# Recognition of a Panagrolaimus BTB domain protein by a minibinder

The target, a BTB domain-containing protein from Panagrolaimus: MLQSFNIKPDCNIVVKNKIFKVHKFMLTAASDIFEKIFCSKRNRIDIIDFDPTVVKDALKFIYGQKPLQVYYQLYRFSVLYRIRLLMEFCEFYFEKNLGPNNVIPIYQQALENDRGYLRHFCVVFYKNNKEFVEKEETFLNASTELKNGLLIPFVLGP

The starting minibinder, 64 residues long: DEEENFLGLGDDGDPFFSKLILFLLRESPKLFSDEEDERRFRRRALRALDEGDDEYVERVLALR

Structure prediction before any mutation:
């Protein structure tokens, strides 16, 4: 339970037909996007690009509840709304659980979300496990562009 | 149509997770003047939490 048991929710997050009653100070602590939104004295946030289950799981995390699982839409939500701690939690989960059968879709997530840290770990994993990755259906079904991104030397700027 | 609130979450059987997340959201930013140092601290703490390094997590929480 929150230590602030007498603080009433002061914001509604509306997702389709679901209303999540939340506290602005919790969302502000978790995200600079929510911080800017509440500077305009709004008490309502409408979210249209995500299912209520994704938004609920992200809100549970902000309130200190451990996610039952990490999945791509939860990660995408955390990136879009700059919930940095959740985004970092998701990336650590993906990094820890890299295997031949999931490195390609996780790499795609890192590209789609512009996340160089996770992208790097996927490239390293692929190079060290190329034989096993290339036998997987996830690799065989991947687009030519995605496969070529793994093969091109990752010359970096830092 | 359907309403839900989040009072009462955090008693789901993982006391370190709830305490650490709330500390990282609310208290730890006050400890750092440099955002990169804070980010490194958050990543180290999240790794310790995931690995079950309870001693390190307890030391982090002692900074409160």
């Amino acid at each position: 339970m929150l230590q602030s048991f007498n603080i009433k929710p002061d914001c509604n997050i509306v997702v389709k037909n679901k209303i999540f009653k939340v506290h602005k100070f919790m969302l502000t602590a978790a995200s600079d996007i929510f911080e800017k939104i509440f500077c305009s004295k709004r008490n309502r946030i409408d979210i249209i690009d995500f299912d209520p289950t994704v938004v609920k799981d992200a809100l549970k995390f902000i309130y200190g509840q451990k996610p039952l699982q990490v999945y791509y839409q939860l990660y995408r939500f955390s990136v879009l709304y700059r919930i940095r701690l959740l985004m970092e939690f998701c990336e650590f989960y993906f990094e820890k659980n890299l295997g031949p059968n999931n490195v390609i879709p996780i790499y795609q997530q890192a590209l789609e979300n512009d996340r160089g840290y996770l992208r790097h770990f996927c490239v390293v994993f692929y190079k060290n496990n190329k034989e096993f990755v290339e036998k997987e259906e996830t690799f065989l079904n991947a687009s030519t562009e995605l496969k070529n991104g793994l093969l091109i030397p990752f010359v970096l700027g830092p | 149509d359907e309403e839900e609130n989040f009072l009462g979450l955090g008693d789901d059987g993982d006391p370190f997770f709830s305490k650490l997340i709330l500390f990282l959201l609310r208290e730890s930013p006050k400890l750092f003047s440099d955002e990169e140092d804070e980010r490194r601290f958050r990543r180290r703490a999240l790794r310790a939490l995931d690995e079950g390094d309870d001693e390190y997590v307890e030391r982090v929480l002692a900074l409160r």

The binder's N-terminal strand pairs with the target strand around Ile19 and Lys21. Its first helix covers a largely hydrophobic patch including target Phe61, Ile62 and Leu85, and its second lies along target Glu88, Phe89, Phe92 and Lys96.

However plausible, the structures and binding effects described here are computed rather than measured. All substitutions are in the binder, and each mutant is built from and compared with the running best, initially the starting design.

## The paired strand and the second helix

The p.Glu4Gln mutant ranks about level with the starting design and is not kept. Glu4 forms salt bridges with target Lys18 and Lys56 and backbone hydrogen bonds with Ile19 and Lys21, whereas neutral Gln4 retains only a contact with target Phe20. New contacts from the first helix to target Tyr63 and Gly64 may compensate.

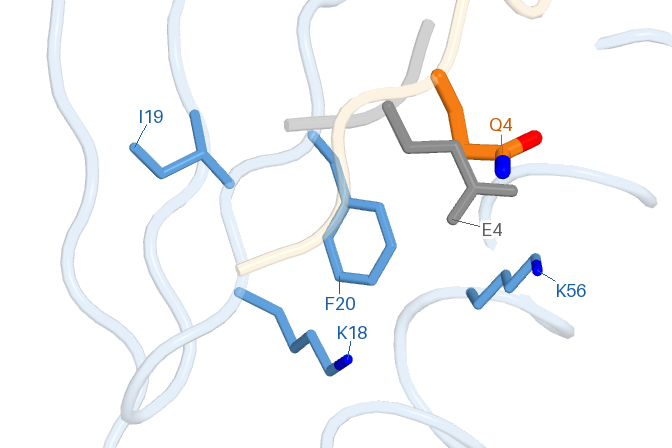
The p.Glu4Gln substitution, with the old side chain gray, the new one orange, and target Lys18, Ile19, Phe20 and Lys56 blue. Only one of the repeated predictions is pictured each time, with dashes for its possible hydrogen bonds; only those that persist from model to model count as bonds in the text.

With p.Arg39Lys, the design ranks far worse. Arg39, in the second helix, only grazes target Glu88, yet the mutant cannot be placed reliably on the target. The charge is conserved, and so slight a contact does not explain the loss.

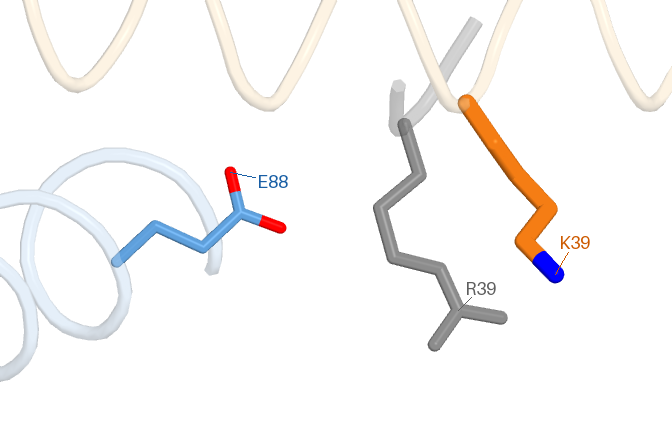
The p.Arg39Lys mutant superimposed on the earlier pose, beside target Glu88.

Combining p.Glu3Tyr and p.Glu4Tyr leaves predicted binding essentially unchanged, and neither is retained. Tyr3 keeps target Lys21 but loses Ile19. Tyr4 still lies against target Phe20 and Lys56, without the former salt bridges or backbone pairing, so aromatic packing may roughly offset the missing polar bonds.

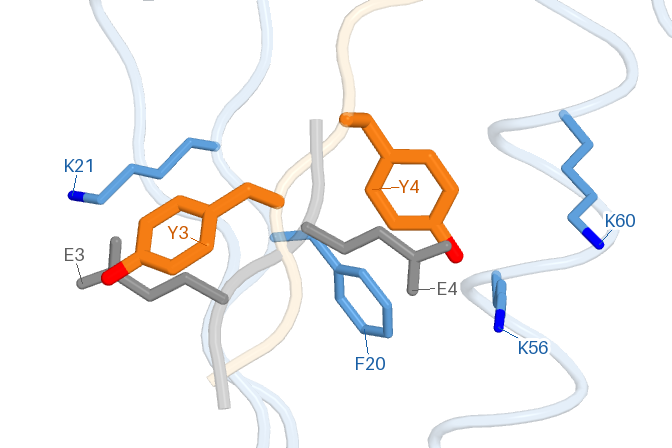
The p.Glu3Tyr and p.Glu4Tyr substitutions near target Phe20, Lys21, Lys56 and Lys60, with the old binder overlaid on the new pose.

The mutant carrying p.Glu4Asp and p.Leu49Val scores above the starting design and becomes the running best. The shorter Asp4 merely brushes target Ile19, and position 49 makes no lasting contact before or after. Elsewhere, binder Leu7 reaches target Tyr63 and binder Asp50 gains a salt bridge to target Lys66. Since strand pairing diminishes, the contacts give no clear explanation, and neither substitution can be credited alone.

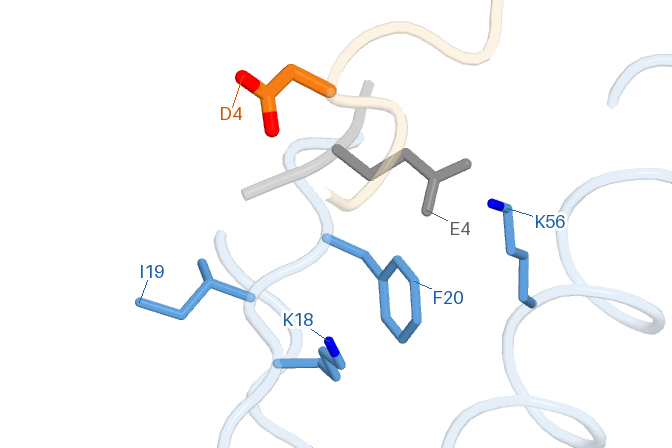
The p.Glu4Asp substitution with target Lys18, Ile19, Phe20 and Lys56.

## The loop and the helical face

Together, p.Leu7Arg, p.Phe17Gln and p.Asp50Ile are predicted to impair binding. In the loop, Arg7 largely gives up the leucine's contacts with target Phe5, His23 and Tyr63. In the first helix, Phe17 spans target Phe61, Gly64 to Pro67, and Phe89, but Gln17 meets only Lys66. Ile50 exchanges salt bridges to target Lys66 and Lys96 for contact with Phe89. Lost nonpolar burial and lost charge pairing could both contribute.

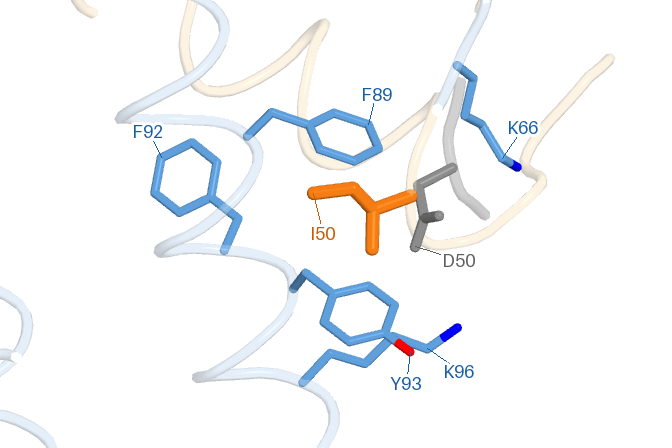
The p.Asp50Ile substitution among target Lys66, Phe89, Phe92, Tyr93 and Lys96.

The p.Leu9Phe mutant is a better predicted binder and takes over as the running best. From the loop, Leu9 touches only target Phe5. Phe9 also reaches target Met26, Tyr63 and Gly64, and its backbone bonds to that of target Gln3. The larger ring probably fills a nonpolar recess more completely, and it may steady the binder strand, which gains backbone bonds to target Lys21.

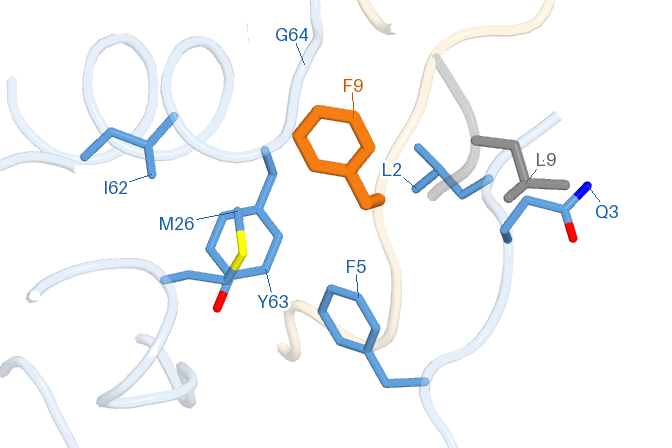
The p.Leu9Phe substitution near target Gln3, Phe5, Met26, Tyr63 and Gly64, with the old binder overlaid on the new pose.

Introducing p.Leu25Arg, p.Leu46Phe and p.Arg47Glu is expected to enhance affinity, and all three pass into the running best. Arg25, in the first helix, keeps the leucine's contacts with target Ala29 and Ala30, loses Leu85 and donates a hydrogen bond to the Ile62 backbone. In the second helix, Phe46 holds target Glu88 and Phe89 while trading Leu85 for Phe92, which position 47 touches before and after. The polar anchor and the aromatic cluster are both plausible contributors, but their effects cannot be separated.

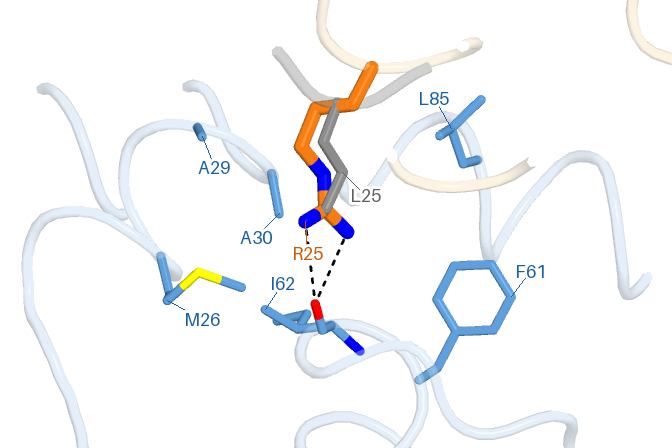
The p.Leu25Arg substitution beside target Ala29, Ala30, Ile62 and Leu85.

The pair p.Asp11Glu and p.Asp50Ala scores below the running best. Asp11 rests against target Gln65 and bonds to the Lys66 backbone, while the longer Glu11 finds no stable partner. Ala50 still touches target Phe92 but cannot form the salt bridge to Lys96. Either lost polar link could matter, as could the accompanying loss of strand pairing.

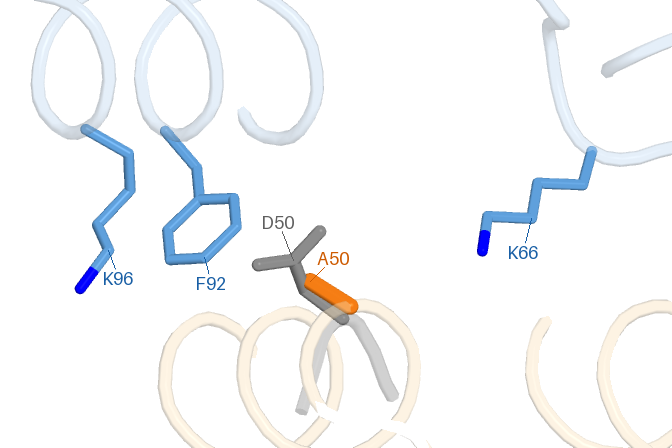
The p.Asp50Ala substitution with target Lys66, Phe92 and Lys96.

## The surface beside the paired strand

A mutant with p.Asp1Glu, p.Asp4Glu and p.Phe6Val ranks worse. Position 1 moves from target Asn17 to Ile19, and Glu4 preserves the salt bridges and strand pairing that Asp4 makes in the running best. Phe6 lies among target Phe20, Val22, Leu59, Lys60 and Tyr63, of which Val6 reaches only Val22 and Tyr63. An underfilled pocket is the likeliest cause, though the valine is not tested alone.

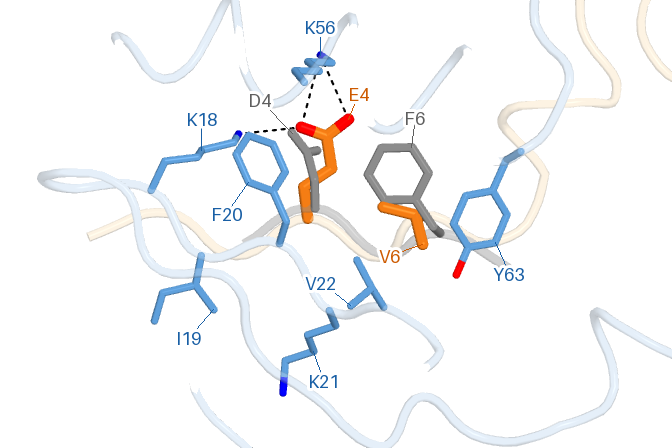
The p.Phe6Val and p.Asp4Glu substitutions against target Lys18 to Val22, Lys56 and Tyr63.

Pairing p.Phe6Val with p.Asp50Glu gives a far poorer predicted binder. Here Val6 touches only target Leu59, and its backbone no longer bonds to Lys21 or His23. Glu50 stays on target Phe92 but pairs with Lys66 instead of Lys96. The result again suggests a need for bulk at position 6, although the redirected salt bridge may add to the cost.

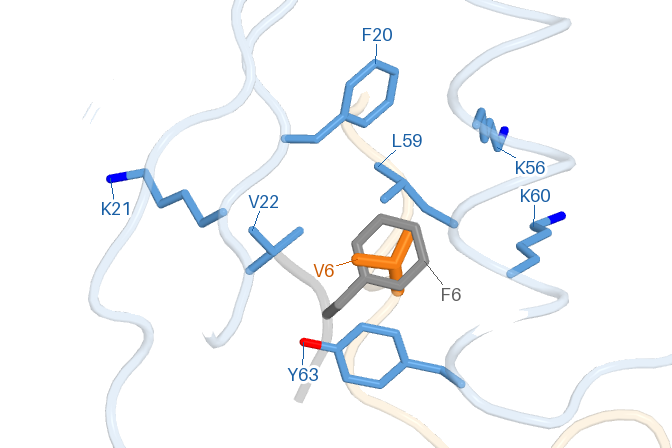
The p.Phe6Val substitution amid target Phe20, Val22, Leu59, Lys60 and Tyr63.

## Along the second helix and back to the loop

On its own, p.Arg39Phe is expected to reduce affinity. Arg39 lies against target Tyr117 in the running best, and Phe39 keeps that contact and adds Glu88. Local packing therefore does not explain the decline, though the distant binder strand loses backbone bonds to target Lys21.

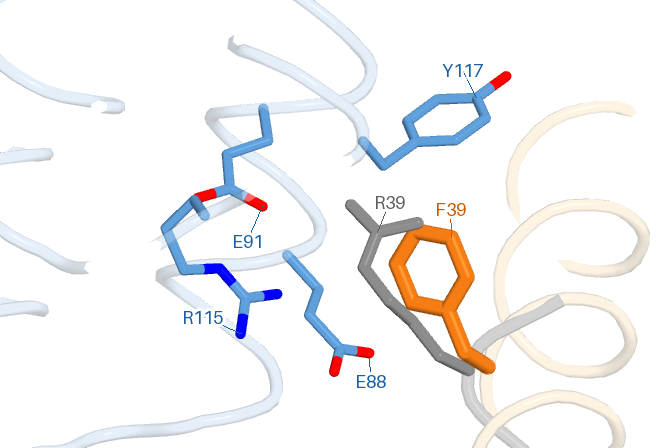
The p.Arg39Phe substitution near target Glu88, Glu91, Arg115 and Tyr117.

The combination of p.Gly8Ile, p.Asp11Gln and p.Arg39Ala scores far below the running best, and no dependable binding mode emerges. Beforehand, Gly8 skims target Gln3 to Phe5 and Tyr63, Asp11 bonds to the target Lys66 backbone, and Arg39 meets target Tyr117. A branched residue in place of glycine may distort the loop, but any of the substitutions could be responsible.

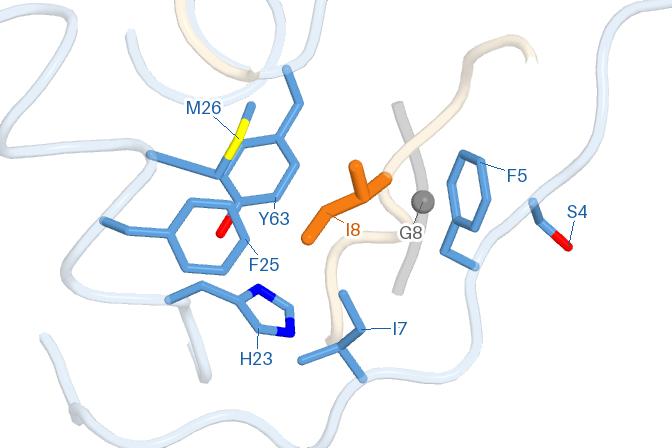
The p.Gly8Ile substitution with target Ser4, Phe5, His23, Met26 and Tyr63.

The p.Glu47Trp mutant ranks far worse. Glu47 touches target Phe92, but the tryptophan makes no persistent contact. The binder shifts, and its loop loses backbone bonds to target Gln3 and Phe5. Since arginine and glutamate both fit here, the position seems to suit a flexible polar chain more than a bulky ring.

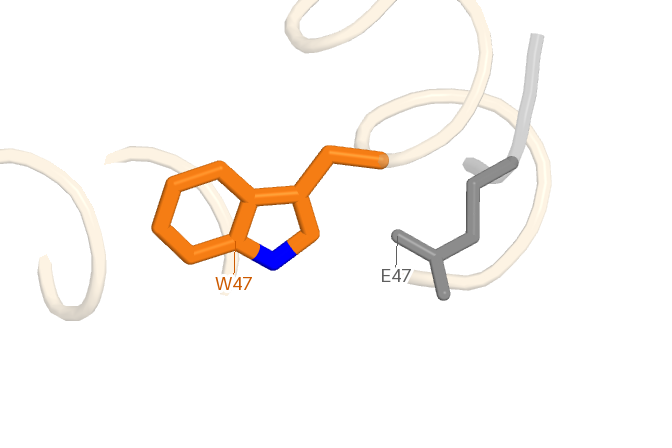
The p.Glu47Trp substitution, with the old binder overlaid on the new pose and no target residue near enough to draw.

Making p.Leu24Pro, p.Arg42Pro and p.Asp50Asn together is predicted to impair binding severely, and leaves the binder's placement uncertain. The original residues supply packing against target Leu85 and salt bridges to Glu88 and Lys96, respectively. Proline lacks the amide hydrogen needed within a helix, so placing one in each helix probably damages the fold as well.

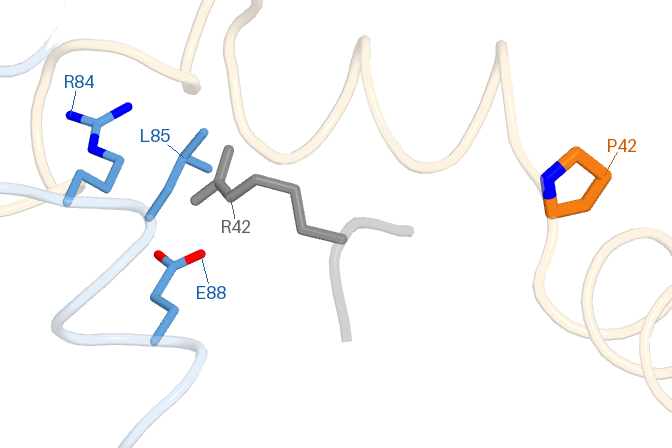
The p.Arg42Pro substitution superimposed on the earlier pose, beside target Arg84, Leu85 and Glu88.

## The hydrophobic patch and the charged margins

With p.Ile21Tyr and p.Arg25Lys, the design is a far poorer predicted binder and has no well-defined position on the target. Ile21 nestles against target Phe61 and Leu85, where tyrosine may be too large. Lysine, meanwhile, may not reproduce the bond from Arg25 to the target Ile62 backbone. This mutant cannot distinguish the two effects.

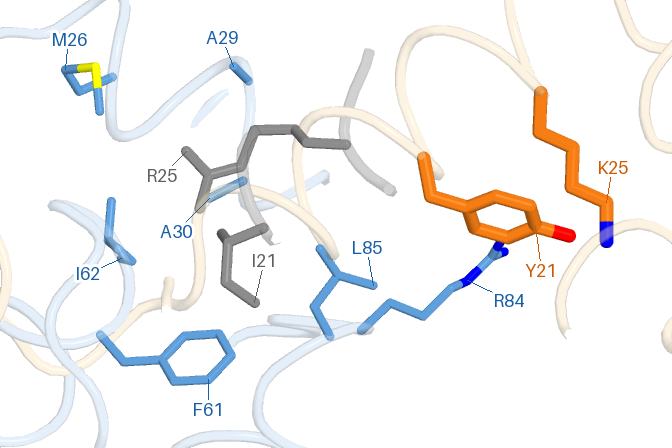
The p.Ile21Tyr and p.Arg25Lys substitutions superimposed on the earlier pose, with target Ala29, Ala30, Phe61, Ile62 and Leu85.

In the strand, p.Glu3Asp scores below the running best. Glu3 stretches along target Ile19 and Lys21, whereas Asp3 scarcely reaches Lys18, and its neighbors lose backbone bonds to target Ile19. Aspartate is shorter and less suited to strands than either glutamate or the tyrosine tolerated earlier, which may account for the result.

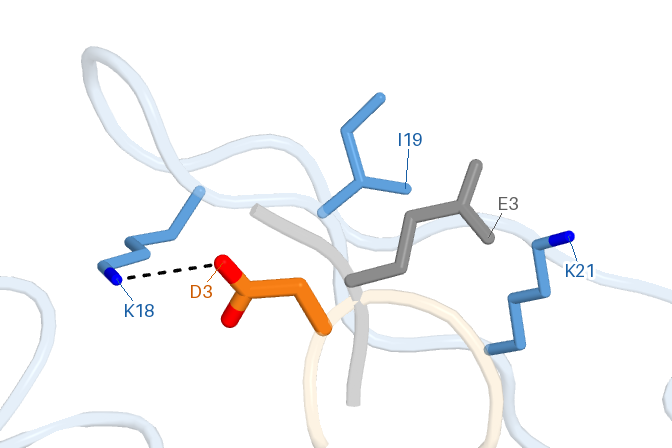
The p.Glu3Asp substitution alongside target Lys18, Ile19 and Lys21.

The set p.Glu2Lys, p.Ile21Arg and p.Glu47Asn is expected to reduce affinity sharply, with no trustworthy model of the complex. Lys2 reverses a charge that pairs with target Lys18, Arg21 brings a charge to the site against target Phe61 and Leu85, and Asn47 shortens the chain that touches target Phe92. Repulsion and charge burial are reasonable suspects, but neither is isolated.

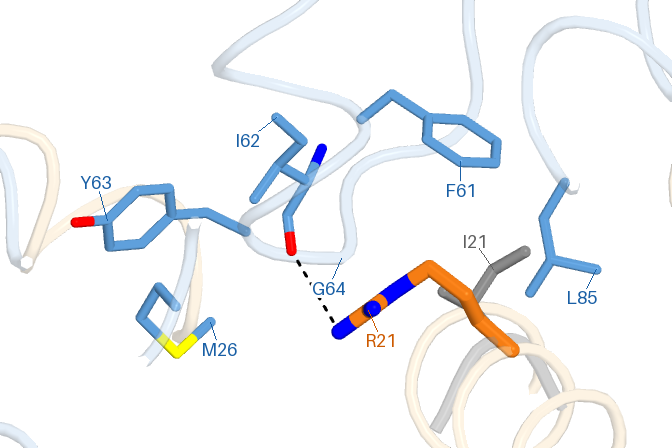
The p.Ile21Arg substitution among target Met26, Phe61 to Gly64, and Leu85.

Alone, p.Arg25Lys ranks far worse, and the binder again cannot be placed with confidence. This substitution could thus account for the earlier loss without p.Ile21Tyr. Arg25 covers target Ala29 and Ala30 while bonding to the Ile62 backbone, yet the starting leucine sits here without any such bond. Perhaps the site accepts a charge only when it is well hydrogen-bonded, as the broad guanidinium group allows.

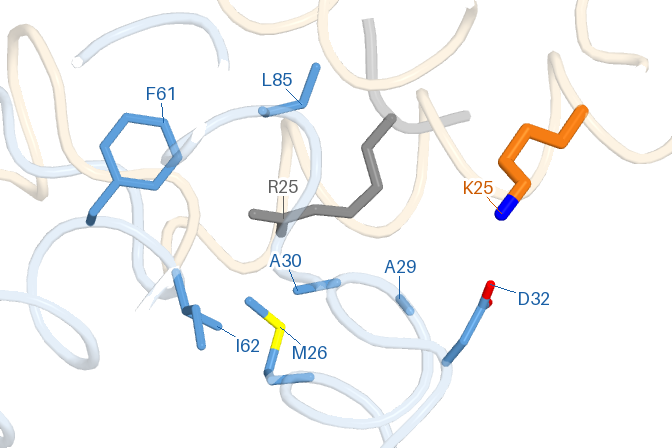
The p.Arg25Lys mutant superimposed on the earlier pose, near target Ala29, Ala30, Asp32 and Ile62.

The p.Arg42Lys mutant scores far below the running best. Like arginine, Lys42 forms a salt bridge with target Glu88 and sits near the like charge of Arg84, so the local contacts do not explain the drop. Farther away, the binder's strand and loop lose hydrogen bonds to target His23 and Phe5.

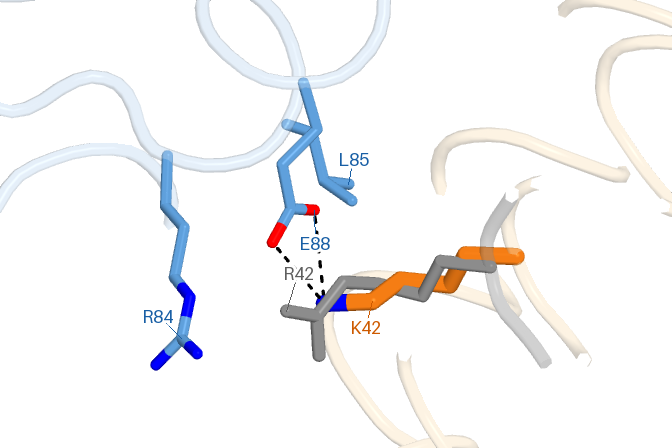
The p.Arg42Lys substitution with target Arg84, Leu85 and Glu88.

## The interface as a whole

The best design carries p.Glu4Asp, p.Leu9Phe, p.Leu25Arg, p.Leu46Phe, p.Arg47Glu and p.Leu49Val. It ranks far better than the start, and its interface is predicted with confidence.

Its sequence: DEEDNFLGFGDDGDPFFSKLILFLRRESPKLFSDEEDERRFRRRAFEAVDEGDDEYVERVLALR

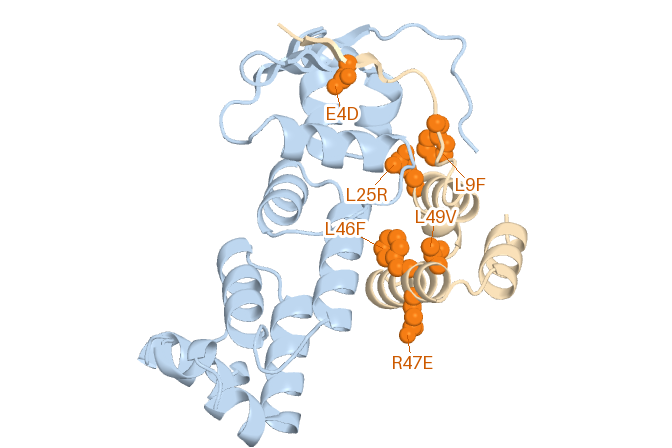
The final complex, with the target pale blue, the binder pale orange and side chains that differ from the start as orange spheres.

The predictions favor a binder that pairs with the target's strand and covers the adjoining nonpolar surfaces with large side chains. Phenylalanine at binder position 9 has the most direct support. Phe6, Phe17, Ile21 and Phe46 supply much of the remaining packing, though the evidence for each comes from combined substitutions.

Around this core, the predictions favor arginine at binder positions 25, 39 and 42, where lysine is a poor replacement despite its charge. They prefer glutamate to aspartate at position 3, a flexible polar residue at 47 and, more tentatively, aspartates at 11 and 50, which reach the target Lys66 backbone and Lys96. Binder position 4 is comparatively permissive. They disfavor tryptophan at 47 and phenylalanine at 39, along with combinations that shrink Phe6, put polar or charged groups at 17 or 21, add bulk at Gly8 or place proline in the helices.